Designing an antibody against 3-hydroxyacyl-CoA dehydrogenase

The target was a 3-hydroxyacyl-CoA dehydrogenase from Bacillota, possibly just one domain of it, and the binder was an antibody Fv.

Target sequence: MLRYDYPYNGKRYLANLNTGEIHDLLNEKPQCQINEIINFKMADTYTEALVTLGFHTSYLKPNGCHYCLPSEDKG

Starting antibody: VH: EVQLVESGGGLVQPGGSLRLSCAASGFTVSSYVIHWVRQAPGKGLEWVGALDTDGDKQYNSNLKSRFTISRDTSKNTVYLQMNSLRAEDTAVYYCARANYLEDGYIFDYWGQGTLVTVSS VL: DIQMTQSPSSLSASVGDRVTITCRASESVRDFLSWYQQKPGKAPKLLIYNANSLQSGVPSRFSGSGSGTDFTLTISSLQPEDFATYYCKQLLYLPYTFGQGTKVEIK

Co-folded model of the target and the binder:
């Protein structure tokens, strides 16, 4: 279930600006530790999440979260 | 109808400053990422920088932070402040609206550009 | 910075010809590659986004292919209005970078 309160605003994807991990909140798992992430941007699509991550953290390679977005997990 | 109109270009001496405006109509400027792209006469396109919906800014590091992007939501306008201008900054400057698609990120609307000439 | 290298830099072609323009990225940009058309005195116009997706209102004679580092724009049957300069652009890593352009001229 998506998180509708600020700052998540009902958006599906979370881009972690500290790690480069992208989370799919429709498939959120306890191991994602979303509540511990403090530096992030929300996005409606995976493409928006990638572009947003590159816009803010050019030194981080995007990577899907192992737990909630394993199809995009690059290790 | 969506429109972007650049203005404020002109002739300026090296070392001078100029502020370009990108006036938007048909959409709220703070709801989209707005990019500046320039093109020197007879040359290709070069990304200058952008202002996102949260007010965060990024610039092409090759332009040495002489440029600042800002917006005035009451005028629905984005600005490019250019300082310490050099001859190599001579270009047509475009503003463009970005849009996120399900499977893509595009610059869907561009202004017609404003010419900045830096010459003694 | 990601360097985008287009080939050829220019070409001459006749109406009805099949035209192929290539774009090579210095490192993978995945599918974050767009193609633009630009006519003299005008702003660039988007043709293809996400490597192979046709923008709304763009004729179906335009198509894009490729992924990663090697990309191609194809015009299946060149029309008089297609004489222009074409640019690829990557938009995965800042700064966003354009190819140097390919000018398509009438033979």
């Amino acid at each position: 279930m998506l998180r509708y309160d600020y700052p998540y605003n009902g958006k599906r994807y979370l881009a972690n600006l500290n790690t480069g991990e992208i989370h799919d909140l429709l498939n959120e798992k306890p191991q994602c530790q979303i509540n511990e992430i403090i530096n992030f941007k929300m996005a409606d699509t995976y493409t928006e999440a990638l572009v947003t991550l590159g816009f803010h953290t050019s030194y981080l390679k995007p990577n899907g979260c192992h737990y909630c977005l394993p199809s995009e997990d690059k290790g | 109808e969506v429109q972007l109109v650049e203005s404020g270009g002109g002739l300026v001496q090296p070392g001078g400053s100029l502020r370009l405006s990108c006036a938007a109509s048909g959409f709220t400027v703070s709801s989209y990422v707005i990019h500046w792209v320039r093109q020197a006469p007879g040359k290709g396109l070069e990304w200058v920088g952008a202002l996102d919906t949260d007010g965060d800014k990024q610039y092409n590091s090759n332009l040495k932070s002489r440029f600042t992007i800002s917006r005035d939501t009451s005028k629905n306008t984005v600005y490019l402040q250019m300082n310490s201008l050099r001859a190599e900054d001579t270009a047509v400057y475009y503003c463009a609206r970005a849009n996120y698609l399900e499977d893509g990120y595009i610059f869907d609307y561009w202004g017609q550009g404003t010419l900045v000439t830096v010459s003694s | 910075d990601i360097q985008m290298t287009q080939s050829p830099s220019s070409l001459s072609a006749s109406v009805g010809d099949r035209v192929t323009i290539t774009c090579r990225a210095s490192e993978s940009v995945r599918d974050f590659l767009s193609w633009y058309q630009q006519k003299p005195g005008k702003a660039p116009k988007l043709l293809i986004y996400n490597a192979n997706s046709l923008q709304s209102g763009v004729p179906s004679r335009f198509s894009g292919s490729g992924s990663g580092t090697d990309f191609t724009l194809t015009i299946s049957s060149l029309q008089p209005e297609d004489f222009a300069t074409y640019y690829c652009k990557q938009l995965l890593y800042l700064p966003y970078t354009f190819g140097q352009g390919t000018k398509v001229e009438i033979k």

The site centred on a helical stretch of the target, from Tyr46 to His56, with Lys41 on a strand and loop residues such as Ser58 and Pro62 nearby. Numbering ran sequentially along each chain, not by an antibody convention. All structures and effects on binding were computed, and none was measured. Each mutant was built on and compared with the current lead, initially the starting antibody.

1. The first mutant combined heavy-chain Ala50Asp + Tyr105Val with light-chain Leu91Ile + Tyr96Ile. Ala50 had rested against target Phe55 and Tyr105 against target Val51, while Leu91 grazed Val51 and Tyr96 grazed both. The modelled interaction got much weaker. Both isoleucines reached Phe55, but Asp50 and Val105 hardly met the target. Placing a charge beside a phenyl ring and shrinking the cover over Val51 were both plausible costs.

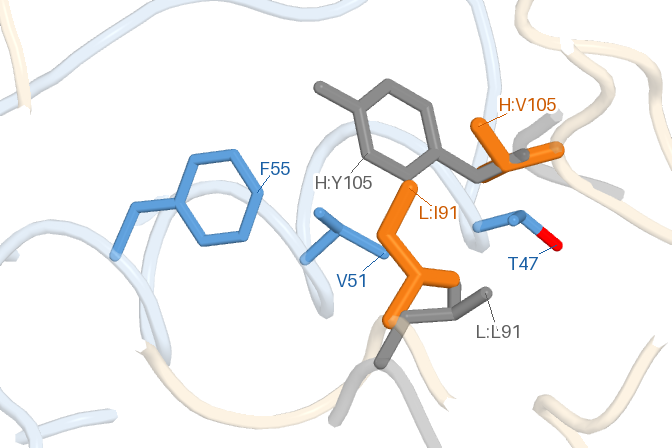
Heavy-chain Tyr105Val and light-chain Leu91Ile near target Thr47, Val51 and Phe55, with old side chains gray, new ones orange and target residues blue. The close-ups each come from a single predicted structure, whose polar contacts are dashed; the text counts only contacts that most of the models share.

2. Heavy-chain Gln58His changed a residue that lay against target Phe55 and hydrogen-bonded to its backbone. Predicted affinity stayed about level, and the change was not kept. Histidine preserved both interactions and added contact with target His56, while heavy-chain Asp52 lost its hold on those two residues. Gains and losses may have cancelled.

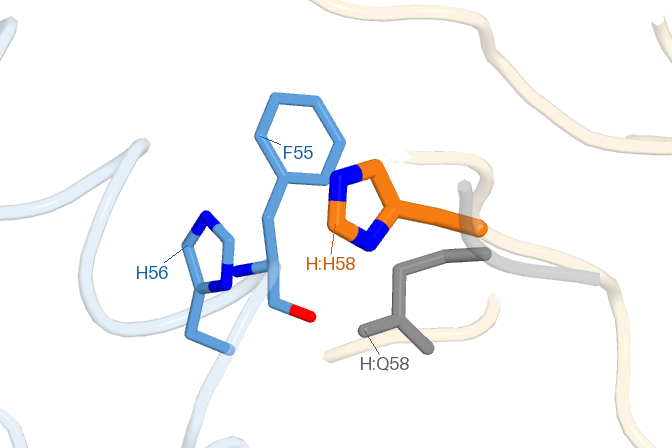
Heavy-chain Gln58His beside target Phe55 and His56.

3. Heavy-chain Asp103Tyr + Tyr105Asp exchanged two side chains in CDR-H3. Asp103 had only brushed target Thr47, whereas Tyr105 covered target Val51. This mutant scored far below the lead. No reliable pose emerged, so its contacts could not be read. A carboxylate was probably a poor substitute for a ring beside valine, though the two changes were not separated.

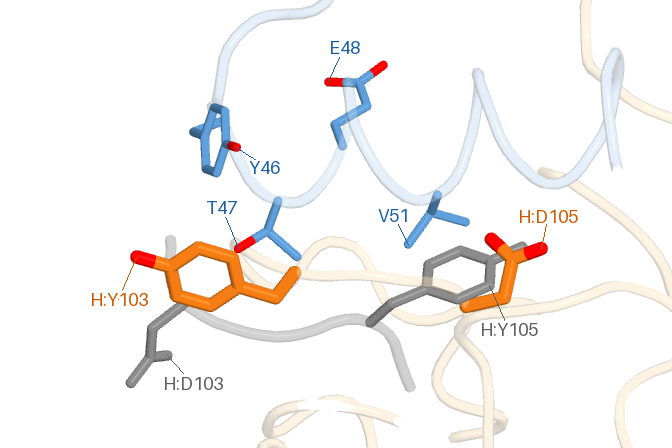
Heavy-chain Asp103Tyr + Tyr105Asp, overlaid on the earlier pose, with target Tyr46, Thr47, Glu48 and Val51.

4. Light-chain Arg30Leu replaced an arginine that formed a salt bridge with target Glu72. The modelled interaction was essentially unchanged, and the lead stayed. Leucine found no lasting partner, which suggested that the bridge had contributed little, as is common for ion pairs exposed to water.

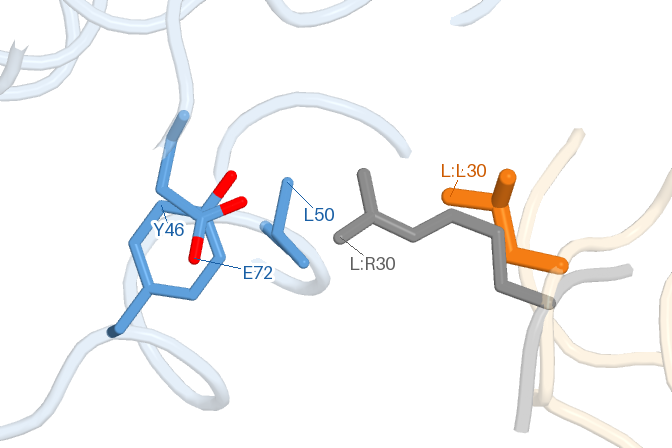
Light-chain Arg30Leu with target Tyr46, Leu50 and Glu72.

5. Heavy-chain Tyr105Trp was joined by light-chain Arg30Leu + Leu91Ile + Tyr93Trp. Tyr105 had covered target Val51 and Arg30 had paired with target Glu72; Leu91 skimmed Val51, and Tyr93 skimmed target Lys61 and Pro62. The combination was expected to reduce affinity. Trp105 still met Val51, Ile91 remained marginal and Trp93 lay against target Ser58. Arg30 lost its salt bridge, as did light-chain Glu27 with Lys61. Since Arg30Leu alone had been neutral, the other changes probably mattered, but the contacts did not show which.

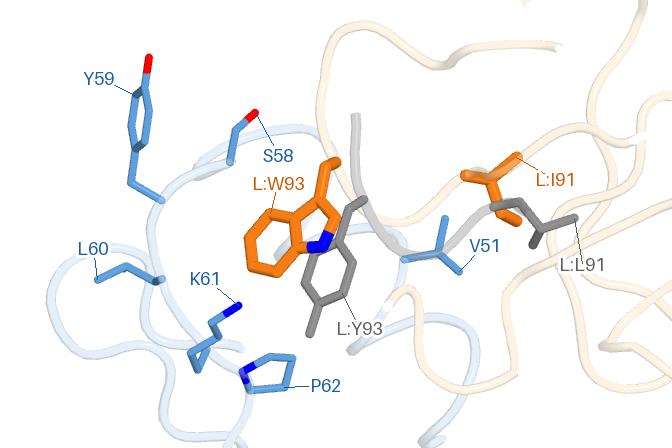
Light-chain Leu91Ile + Tyr93Trp near target Val51, Ser58, Lys61 and Pro62.

6. Heavy-chain Asp52Leu + Asp56Leu + Asp103His came with light-chain Phe32Tyr. On the target, Asp52 had touched Phe55 and hydrogen-bonded to His56, Asp56 had touched His56 and paired with Lys41, and Asp103 had grazed Thr47. Phe32 had spanned Thr47, Leu50 and Val51. The mutant scored below the lead. Both leucines contacted Phe55, and Leu56 also His56, but the hydrogen bond and salt bridge were gone. His103 stayed peripheral, and Tyr32 kept only Leu50. Reduced charge pairing or poorer coverage of the helix could have been responsible.

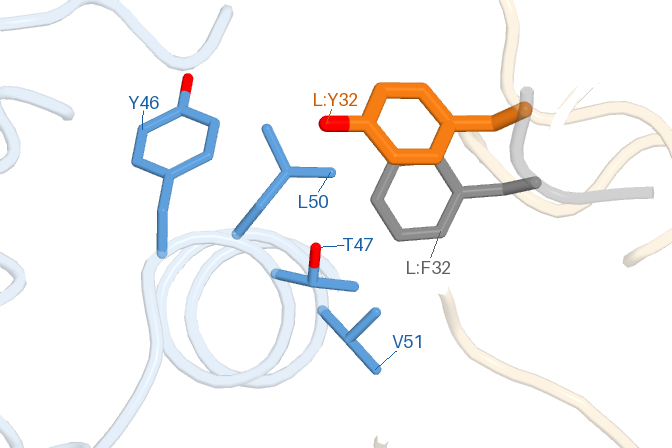
Light-chain Phe32Tyr with target Tyr46, Thr47, Leu50 and Val51.

7. Heavy-chain Asp52Gly removed the side chain that touched target Phe55 and hydrogen-bonded to target His56. The prediction showed no clear difference, and the lead was retained. Glycine scarcely reached Phe55, and the antibody adopted a different pose. Asp52 therefore seemed dispensable, although the shift made this an imperfect test of its role in the original arrangement.

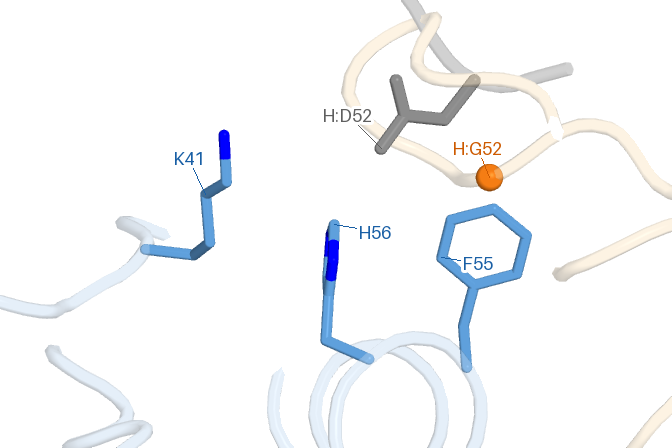
Heavy-chain Asp52Gly near target Lys41, Phe55 and His56.

8. Heavy-chain Ala50Val enlarged a small side chain resting on target Phe55. It scored on a par with the lead and was set aside. Valine kept the contact, and heavy-chain Val33 and His35 also closed on Phe55, but light-chain Phe32 lost target Thr47 and Val51, and light-chain Glu27 lost its salt bridge. The extra bulk apparently redistributed contacts without a net benefit.

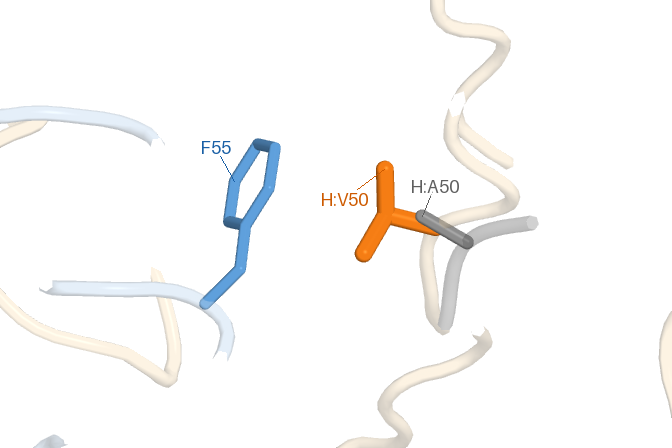
Heavy-chain Ala50Val beside target Phe55.

9. Heavy-chain Gln58Ile + Tyr100Lys + Tyr105Lys was combined with light-chain Tyr96Met. Gln58 had held target Phe55 through packing and a hydrogen bond to its backbone. Tyr100 had lain on target Glu48 and Val51, Tyr105 on Val51, and Tyr96 lightly on Val51 and Phe55. A large reduction in affinity was expected. The complex could not be placed with confidence. Lysine might in principle have paired with Glu48, but two charges replacing the rings around Val51 probably suited that nonpolar surface poorly.

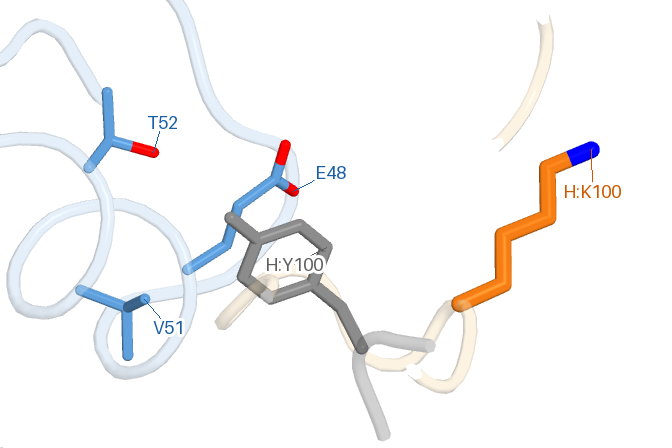
Heavy-chain Tyr100Lys, overlaid on the earlier pose, with target Glu48, Val51 and Thr52.

10. Light-chain Leu94Val shortened a CDR-L3 side chain that lay against target Phe55. The modelled interaction got stronger, and this mutant became the current lead. Valine kept Phe55, formed a backbone-to-backbone hydrogen bond with target Gly54 and gained another backbone hydrogen bond, to target Ser58. Light-chain Leu92 and Tyr93 also settled on target Leu50 and Gly54, respectively. The shorter side chain probably let the loop approach the helix more closely, where glycine left the backbone accessible.

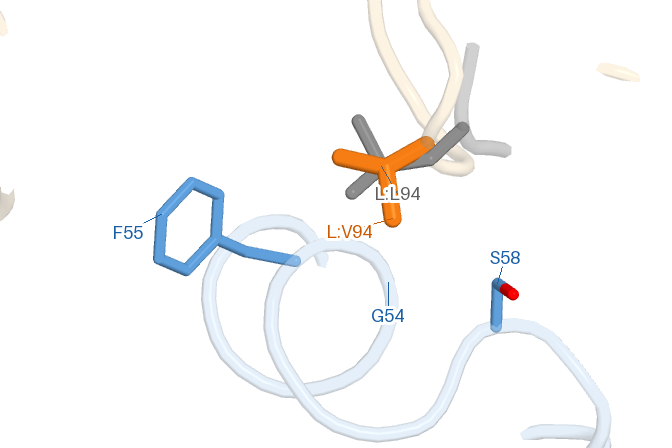
Light-chain Leu94Val with target Gly54, Phe55 and Ser58.

11. Heavy-chain Val33Tyr + Tyr100Phe accompanied light-chain Leu92Phe + Tyr93Arg. Val33 had lacked a consistent partner. On the target, Tyr100 had touched Glu48 and Val51, Leu92 had touched Leu50, and Tyr93 had lain along Gly54, Ser58 and Pro62. The set was expected to enhance affinity, and all four changes were carried forward. Tyr33 reached Phe55, Phe100 preserved the tyrosine's contacts, Phe92 moved to Pro62, and Arg93 kept Gly54 and Ser58. Heavy-chain Asp52 gained a salt bridge with target Lys41, while heavy-chain Gln58 lost its hydrogen bond. The new ring contacts may have helped, but no change was isolated.

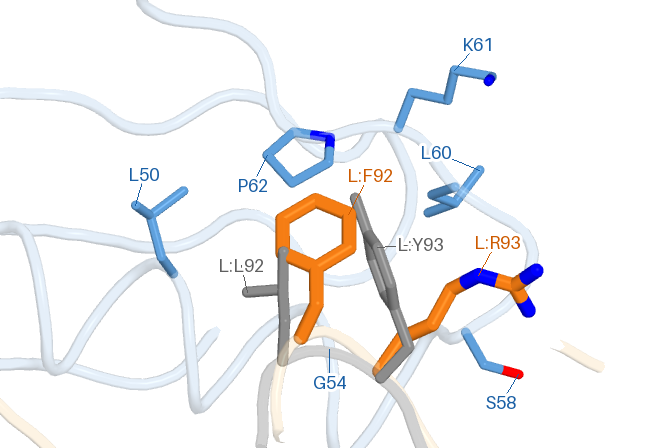
Light-chain Leu92Phe + Tyr93Arg near target Leu50, Gly54, Ser58 and Pro62.

12. Heavy-chain Asp56Glu lengthened an acid paired with target Lys41. Expected affinity hardly moved, so aspartate remained. Glutamate kept the salt bridge and added contact with target His56. The flexible lysine could presumably accommodate either length.

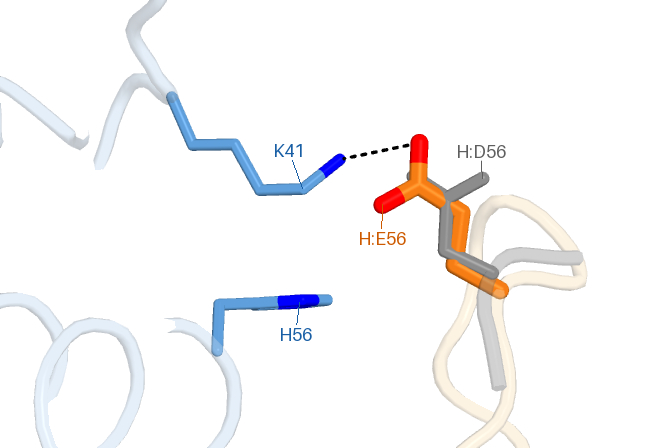
Heavy-chain Asp56Glu with target Lys41 and His56.

13. Heavy-chain Tyr33Ser + Phe100Leu removed two rings, the first on target Phe55 and the second on target Glu48 and Val51. The mutant scored about even with the lead and was not adopted. Ser33 made no stable contact, while Leu100 kept both partners and added target Thr47. Heavy-chain Gln58 and light-chain Arg93 gained hydrogen bonds to the target backbone, and heavy-chain Asp52 lost its salt bridge. Neither ring appeared essential, though compensation could have hidden a cost.

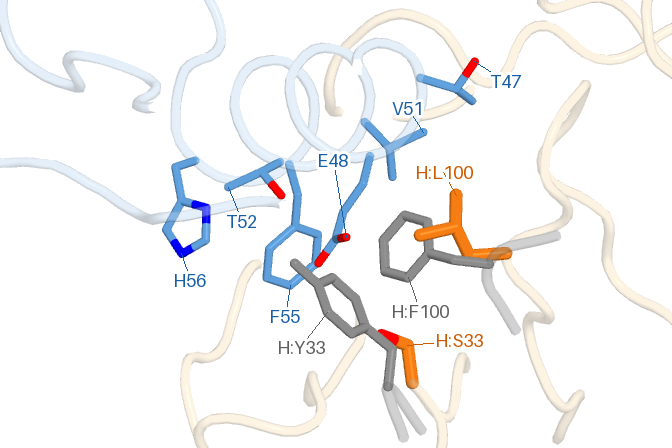
Heavy-chain Tyr33Ser + Phe100Leu near target Thr47, Glu48, Val51 and Phe55.

14. Heavy-chain Phe107Trp was paired with light-chain Phe32Leu. Phe107 had made no regular contact with the target, whereas Phe32 spanned target Thr47, Leu50 and Val51. This pair scored above the lead and replaced it. Trp107 still had no steady partner, and Leu32 kept Leu50 and Val51. Light-chain Tyr96 now packed against target Phe55, and heavy-chain Asp56 regained target His56. Leucine may have fitted the helix better, or tryptophan may have adjusted the loops indirectly.

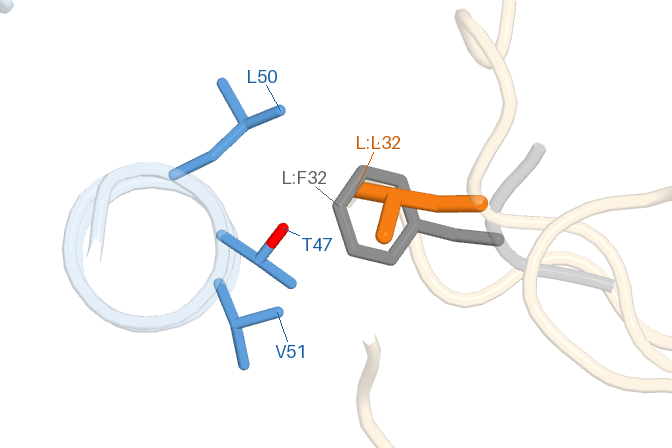
Light-chain Phe32Leu with target Thr47, Leu50 and Val51.

15. Light-chain Arg93Gln removed the charge from a residue lying along target Gly54 and Ser58. The modelled interaction held steady, and arginine was retained. Glutamine made the same contacts, suggesting that this position did not need a positive charge.

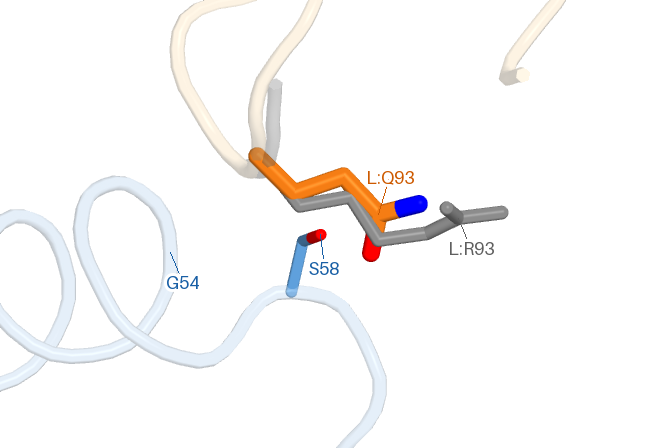
Light-chain Arg93Gln beside target Gly54 and Ser58.

The best design was mutant 14, which had a confidently modelled interface and scored far above the start. It carried heavy-chain Val33Tyr + Tyr100Phe + Phe107Trp and light-chain Phe32Leu + Leu92Phe + Tyr93Arg + Leu94Val.

Final antibody: VH: EVQLVESGGGLVQPGGSLRLSCAASGFTVSSYYIHWVRQAPGKGLEWVGALDTDGDKQYNSNLKSRFTISRDTSKNTVYLQMNSLRAEDTAVYYCARANFLEDGYIWDYWGQGTLVTVSS VL: DIQMTQSPSSLSASVGDRVTITCRASESVRDLLSWYQQKPGKAPKLLIYNANSLQSGVPSRFSGSGSGTDFTLTISSLQPEDFATYYCKQLFRVPYTFGQGTKVEIK

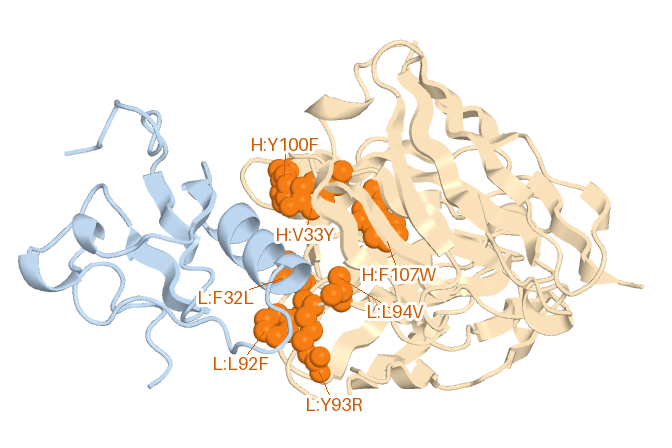
The final complex, with the target pale blue, the antibody pale orange and side chains that differ from the start as orange spheres.

Overall, the predictions favored largely nonpolar coverage of the target helix. Target Phe55 was surrounded by heavy-chain Tyr33, Ala50, Asp52 and Gln58 and light-chain Val94 and Tyr96. Target Val51 was covered by heavy-chain Phe100 and Tyr105 and light-chain Leu32, which also reached target Leu50. The only gain traced to a single change came from valine at light-chain 94, with its backbone bond to target Gly54.

The preferred side chains were small and nonpolar at heavy-chain 50, hydrophobic at heavy-chain 100 and light-chain 32, and tyrosine at heavy-chain 105. At the edges, heavy-chain Asp52, Asp54 and Asp56 paired with target Lys41, and light-chain Phe92 met target Pro62. Heavy-chain 56 accepted either acid, and light-chain 93 either arginine or glutamine. The predictions argued against new charges at heavy-chain 50, 100 or 105, any tested replacement of Tyr105, and exchanging both Asp52 and Asp56 for leucine, although each warning rested on mutants with several changes.